# Side-chain changes in a minibinder against a bS18 acetyltransferase

The target was [ribosomal protein bS18]-alanine N-acetyltransferase from Actinobacillus delphinicola.

Target sequence: MLEIRELKEEDMEQIFSIEEKAHLVPWSLGILKNSQGKNYCNLLLKDDENPVGFAICQKVLDEATLLNIAIDPVAQQHGNGTFLLNALLKRLKDEGIVTVWLEVRVTNEKAIHLYKKLQFEEKGKRKNYYPLPDGGREDAFVMARDLTS

Starting binder sequence: MKIKFSEEELEEMYEEVYQALEDLEELYKNGEISEDDYRFFKAQHERNMEIVERKMEEYLESQ

Predicted structure:
Amino acid sequence: MLEIRELKEEDMEQIFSIEEKAHLVPWSLGILKNSQGKNYCNLLLKDDENPVGFAICQKVLDEATLLNIAIDPVAQQHGNGTFLLNALLKRLKDEGIVTVWLEVRVTNEKAIHLYKKLQFEEKGKRKNYYPLPDGGREDAFVMARDLTS
Amino acid sequence: MKIKFSEEELEEMYEEVYQALEDLEELYKNGEISEDDYRFFKAQHERNMEIVERKMEEYLESQ
């Protein structure tokens, strides 16, 4: 059974394992631990008692930025990313957030497709934003979703 | 759900983001943060400043 709850400090080691498996160049544990607090809306996705995904989102005034979202590879392709993101957007809207921003690697066609289905629109591009494993970098699309409609 | 912010709220947020950027630059100068982590936090704080500056501009236009 899928459940969503607030991501907490005690979850950081477990979600670091998911982060390392899910992303091309994972965040450090330090970044994960620093990405929490009063101005964050962070969610943990569990299947029964097992963490299978998370989202980290920072709020500034009435806007928010989805900084990271990851689903454990073993749980991917089952709509879990959509389920988690929809729950995040609902909570943000309920808190009075009017715009949600994100960045996504220009090569991540699957994520871009998902974000467009969830009514995110491309707003711009950041050059050489994301690191690559070999030391290079790639561009990011900047996308946003209007929550007032 | 539209939130209207006072000049004081906007100024406080501006100062908070500005201080975060200055603290980050100090960490970078001291070699206390990796290049990738620095780029990450710098971009994060710059996005936050973009939001604050836009809201401040809206406030000034409403005066």
């Amino acid at each position: 059974m899928l459940e969503i709850r607030e991501l907490k400090e005690e979850d950081m080691e477990q979600i670091f394992s998911i982060e390392e498996k899910a992303h091309l160049v994972p965040w450090s544990l330090g970044i994960l631990k620093n990405s929490q607090g009063k101005n964050y809306c962070n969610l943990l996705l569990k299947d029964d008692e097992n963490p299978v995904g998370f989202a980290i989102c920072q709020k500034v005034l009435d806007e928010a930025t989805l900084l990271n979202i990851a689903i454990d590879p073993v749980a991917q392709q089952h709509g879990n990313g959509t389920f988690l993101l929809n729950a995040l957007l609902k909570r943000l809207k309920d808190e009075g957030i009017v715009t949600v921003w994100l960045e996504v690697r220009v090569t991540n066609e699957k994520a871009i497709h998902l974000y467009k289905k969830l009514q995110f629109e491309e707003k711009g591009k950041r050059k050489n934003y994301y690191p690559l494993p070999d030391g290079g970098r790639e561009d990011a699309f900047v996308m946003a979703r209007d929550l007032t409609s | 759900m539209k939130i209207k912010f006072s000049e004081e709220e906007l100024e406080e947020m501006y100062e908070e983001v500005y201080q975060a950027l200055e603290d980050l630059e100090e960490l970078y100068k001291n070699g206390e943060i990796s290049e990738d982590d620095y780029r990450f936090f710098k971009a994060q704080h710059e996005r936050n400043m973009e939001i604050v500056e836009r809201k401040m501009e809206e406030y000034l236009e409403s005066q």

Every structure and effect reported here was computed by a predictive model, not measured.

## S34->T + K55->R

Binder loop residue S34 had no steady target contact, while K55 in helix 2 lay against target L61 and E63 and formed salt bridges with D62 and E63. Predicted binding was stronger, and this mutant became the incumbent. T34 stayed clear of the target, and R55 kept the salt bridges and the L61 contact. Arginine's broad charged group may suit this acidic pair, although neither change was tested alone.

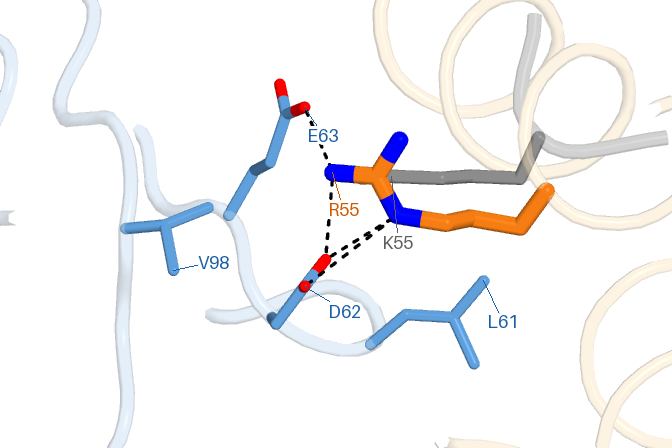
K55->R beside target L61, D62 and E63, with the old side chain gray, the new one orange and target residues blue. Only one of the repeated predictions is pictured each time, with dashes for its possible hydrogen bonds; the description keeps to bonds found in a majority of the models.

## D36->K + F40->I + N48->Y

In binder helix 2, D36 touched target P131 and paired with R137, F40 rested on W27, L67 and Y129, and N48 hydrogen-bonded to Q58 beside V60. The mutant came out behind in the prediction. The pose shifted: K36 bonded to the target's P26 backbone, I40 reached only W27 and I31, and Y48 leaned on Q58 and V60 without the hydrogen bond. Any of the lost interactions could have contributed.

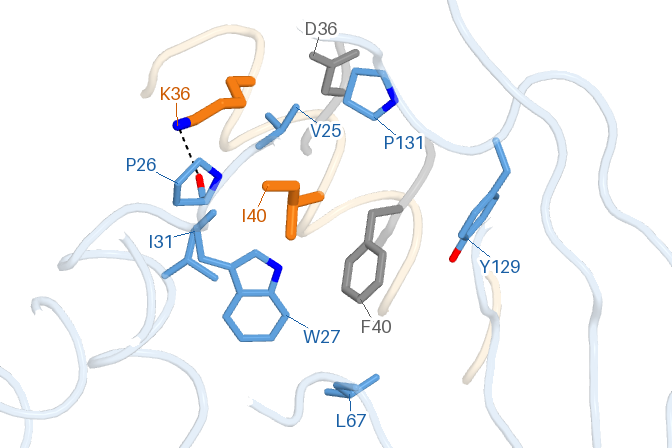
F40->I and D36->K among target P26, W27, I31, L67, Y129 and P131.

## E12->V

E12, in binder helix 1, grazed target K38. Replacing it was predicted to destabilize the complex. V12 made no lasting contact, which suggested that even a loosely placed negative charge near this lysine was useful.

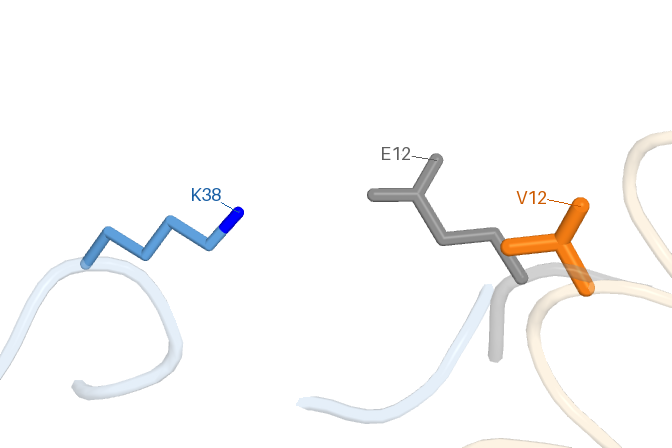
E12->V near target K38.

## D37->N + Q44->Y

On binder helix 2, D37 lay against target I31, and Q44 touched L67 while hydrogen-bonding to E103 and Y129. Predicted binding was weaker. N37 only brushed I31, while Y44 bonded to Q58 and packed against Q58, T65 and L67. Binder I51 also lost target V60. The bulky ring may have fitted this partly polar site poorly, but its effect could not be separated from the charge lost at 37.

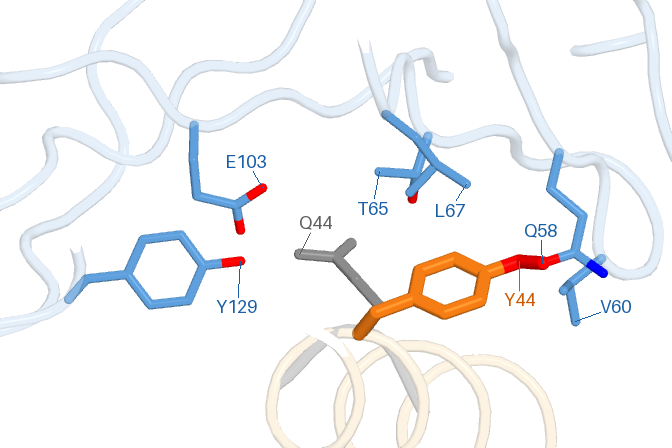
Q44->Y with target Q58, T65, L67, E103 and Y129.

## F5->L + Q44->D + V52->R

Binder loop residue F5 sat on target L61 and D62, V52 in helix 2 also touched L61, and Q44 contacted L67, E103 and Y129. This mutant fell far behind in the prediction. It could not be placed reliably on the target, so no new contacts could be assigned. Poorer nonpolar cover for L61 and an acid near E103 were both plausible causes.

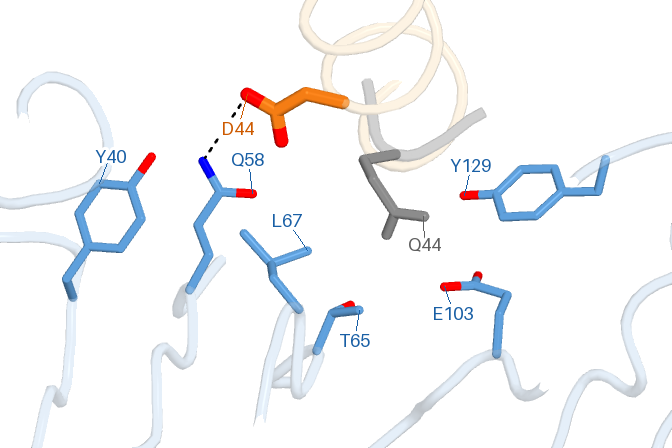
Q44->D with target Q58, T65, L67, E103 and Y129.

## N48->D

Binder N48 formed a hydrogen bond with target Q58 and rested against V60. The change was predicted to destabilize the complex severely. D48 kept V60 but lost the Q58 bond, and binder Q44 no longer bonded to target E103. Aspartate is almost the same size as asparagine but is charged and cannot donate a side-chain hydrogen bond, so this site probably needed a neutral amide.

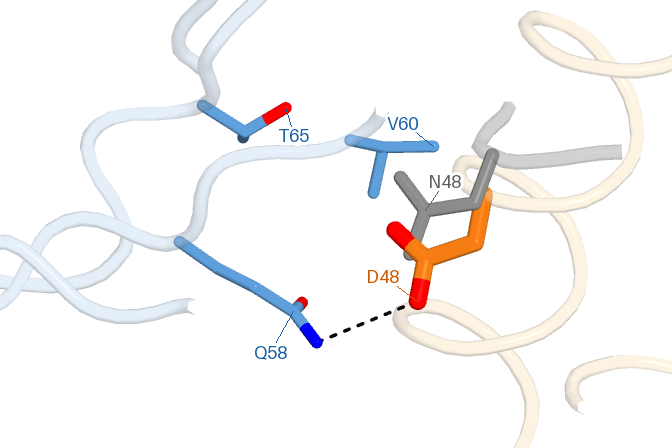
N48->D beside target Q58, V60 and T65.

## D36->Y

Binder D36 touched target P131 and formed a salt bridge with R137. With tyrosine there, the mutant came out ahead in the prediction and became the incumbent. Y36 gave up the salt bridge but packed against V25, W27, Y130 and P131, and binder R47 gained a hydrogen bond to target Y129. A large ring covering this nonpolar patch was apparently worth more than the charge pair.

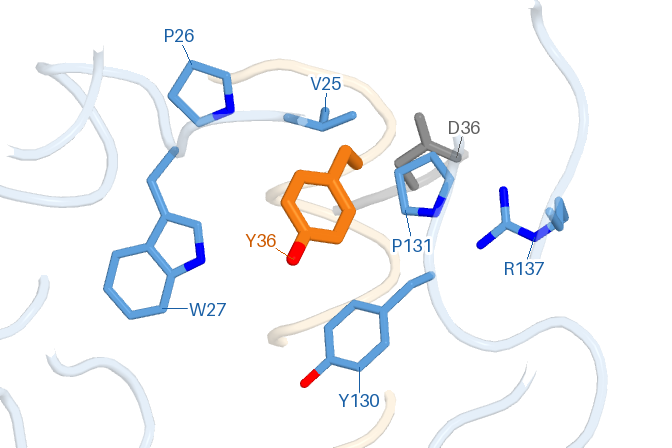
D36->Y among target V25, W27, Y130, P131 and R137.

## N30->S

N30, in binder helix 1, had no persistent contact with the target. Predicted binding was essentially unchanged, and the incumbent was retained. S30 made no contact either, consistent with a neutral swap of small polar residues outside the interface.

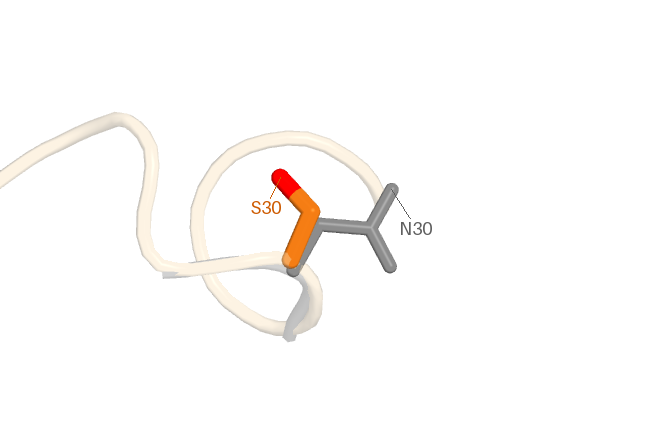
N30->S, with no target residue close enough to draw.

## E32->N + Y36->H

Binder loop residue E32 lightly touched target S28 and G30, and Y36 covered V25, W27, Y130 and P131. Predicted binding was much weaker. N32 had no steady contact, and H36 retained only P131. Nearby, binder L27, I33 and D37 lost contacts with target N34, G30 and the S28 backbone, respectively. The smaller, more polar ring may have covered the patch poorly, but the loop change could also have been responsible.

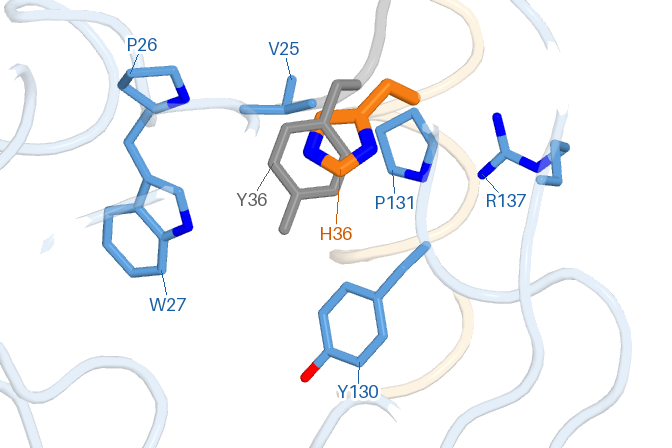
Y36->H with target V25, W27, Y130 and P131.

## E26->R

E26 in binder helix 1 made no regular contact with the target. The charge reversal came out behind in the prediction. R26 also stayed out of contact, and binder Y36 lost its packing against target W27. The contacts offered no direct explanation.

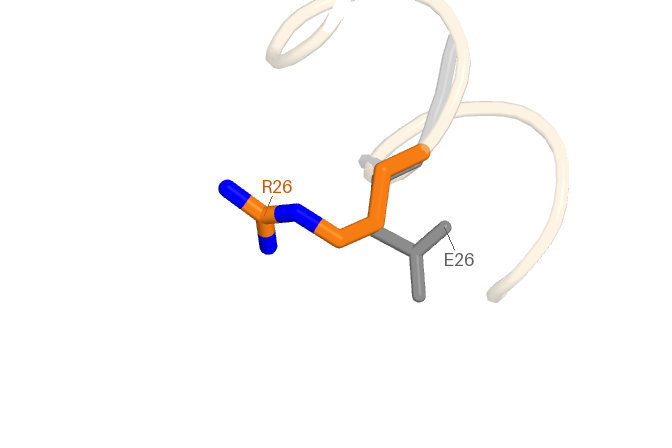
E26->R, with the old binder laid onto the new pose and no target residue close enough to draw.

## E32->T

Binder E32, at the fringe of target S28 and G30, was now changed alone. Threonine was predicted to destabilize the complex greatly. T32 had no steady contact, and farther away binder E12 and E16 lost their salt bridges to target K38, with E16 also losing N39. The loop may have helped position helix 1. The result also meant that the loss from E32->N + Y36->H could not simply be assigned to histidine.

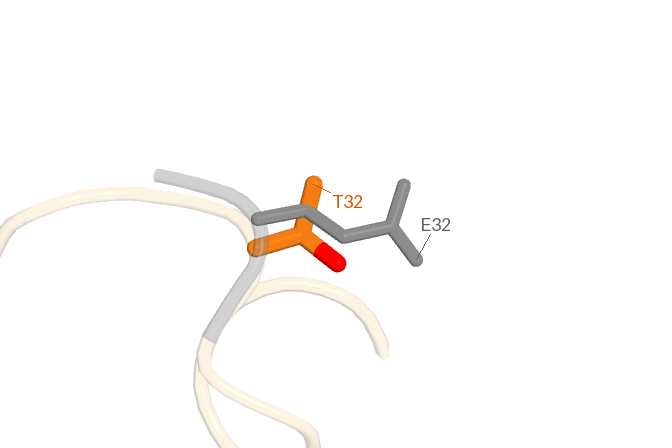
E32->T, with the old binder laid onto the new pose and no target residue close enough to draw.

## F40->Y + N48->P

Binder F40 lay against target W27, L67 and Y129, and N48 contacted Q58 and V60. The prediction put this mutant far behind the incumbent. Binder Y40 hydrogen-bonded to target W27 and touched Y130, but left L67 and Y129. P48 kept only V60. Proline probably strained helix 2, and like the other replacements at 48 it lacked the Q58 bond, although the added hydroxyl at 40 may have shared the blame.

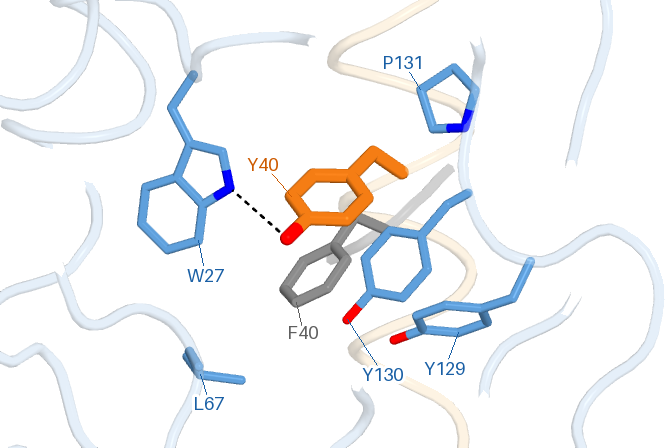
F40->Y among target W27, L67, Y129 and Y130.

## L24->M + Q44->V + R54->N

L24 in binder helix 1 skimmed target I31. In helix 2, Q44 now bonded to target T65 and packed against T65 and L67, while R54 paired with E63. Predicted binding was weaker. M24 sat more firmly on I31, but V44 kept only L67 and N54 lost the salt bridge. The polar losses seemed to outweigh the added packing, though no single change was isolated.

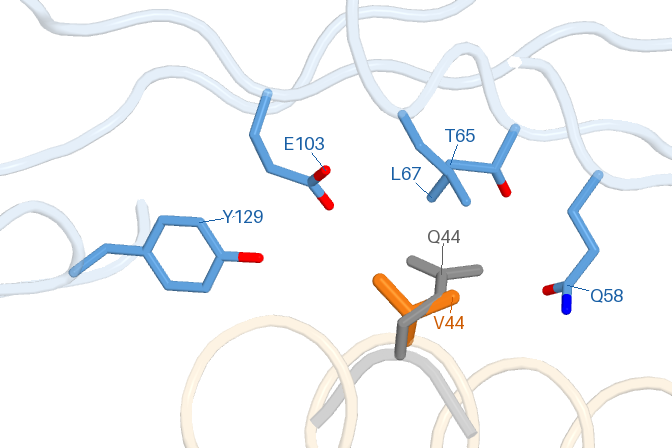
Q44->V near target Q58, T65 and L67.

## L27->V

L27, in binder helix 1, rested against target N34. Shortening it made predicted binding far weaker. V27 no longer reached the target, the pose shifted, and binder E12 and E16 lost their links to target K38, with E16 again losing N39. Leucine's reach may have kept helix 1 seated, and the β-branched valine is also less suited to a helix.

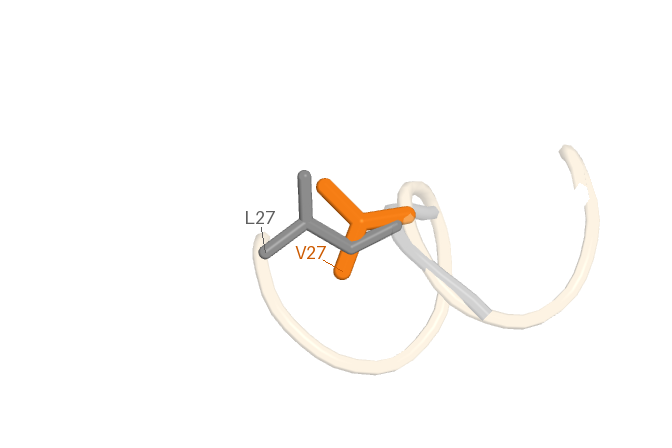
L27->V, with the old binder laid onto the new pose and no target residue close enough to draw.

## E16->D + R39->E + I51->V

E16 in binder helix 1 paired with target K38 and hydrogen-bonded to N39. In helix 2, R39 lay near the like charge of target R137, and I51 touched V60 and E63. The combination was predicted to stabilize the complex and became the incumbent. D16 preserved the bonds to K38 and N39, E39 just reached R137, and V51 kept V60. Relief of repulsion from R137 was a plausible reason, but the changes were only tested together.

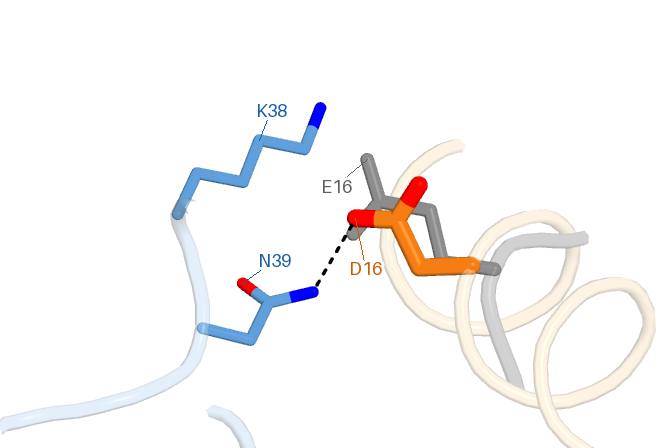
E16->D beside target K38 and N39.

## L24->I

Binder L24 made glancing contact with target I31. The mutant came out about level in the prediction, so the incumbent stood. I24 only brushed I31 and N34, suggesting that this edge position accepted either branched hydrophobic side chain.

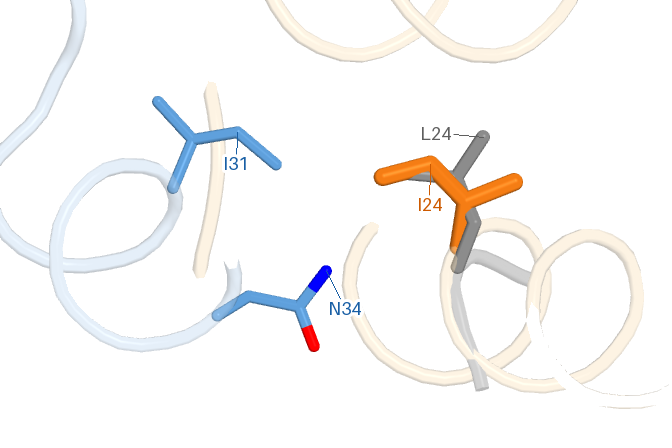
L24->I near target I31 and N34.

## The resulting design

The best design carried E16->D + S34->T + D36->Y + R39->E + I51->V + K55->R. Its predicted binding was much stronger than that of the starting binder, and its interface was modelled with confidence.

Final binder sequence: MKIKFSEEELEEMYEDVYQALEDLEELYKNGEITEYDYEFFKAQHERNMEVVERRMEEYLESQ

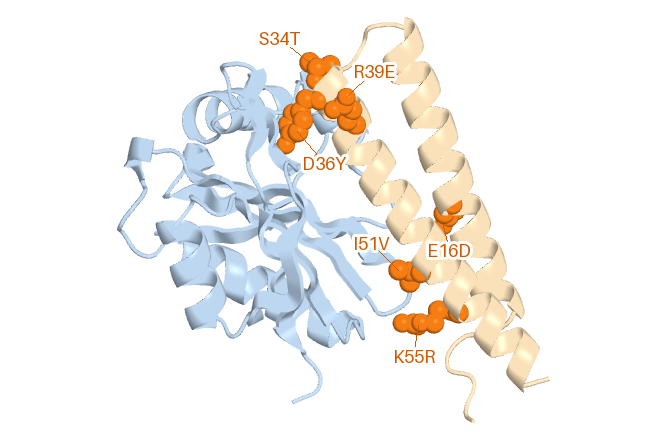
The whole final complex, with the target pale blue, the binder pale orange and side chains that differ from the start as orange spheres.

## What the predictions favored

Helix 2 carried most of the interface. The predictions favored a large aromatic residue at binder position 36, against target V25 and P131. The best design also kept F40 and F41 over target W27 and L67, and covered target V60 and L61 with the nonpolar binder residues F5, L10, M13 and V51.

Between these patches, neutral amides were preferred: binder N48 for target Q58, and Q44 beside target T65 and L67. The evidence was firmer at 48, since 44 was only changed in combination. Around them, the favored charges complemented the target. Binder R54 and R55 faced the acidic D62 and E63 pair, R47 met target E103, E12 and D16 faced target K38, and E39 lay near target R137.

The predictions argued against an acid at binder position 48 or a proline in that helix, and against removing the charge at 12 or reversing it at 26. Binder L27 and E32 were also best left intact: despite their modest contacts, replacing either alone sharply weakened predicted binding and detached helix 1 from target K38.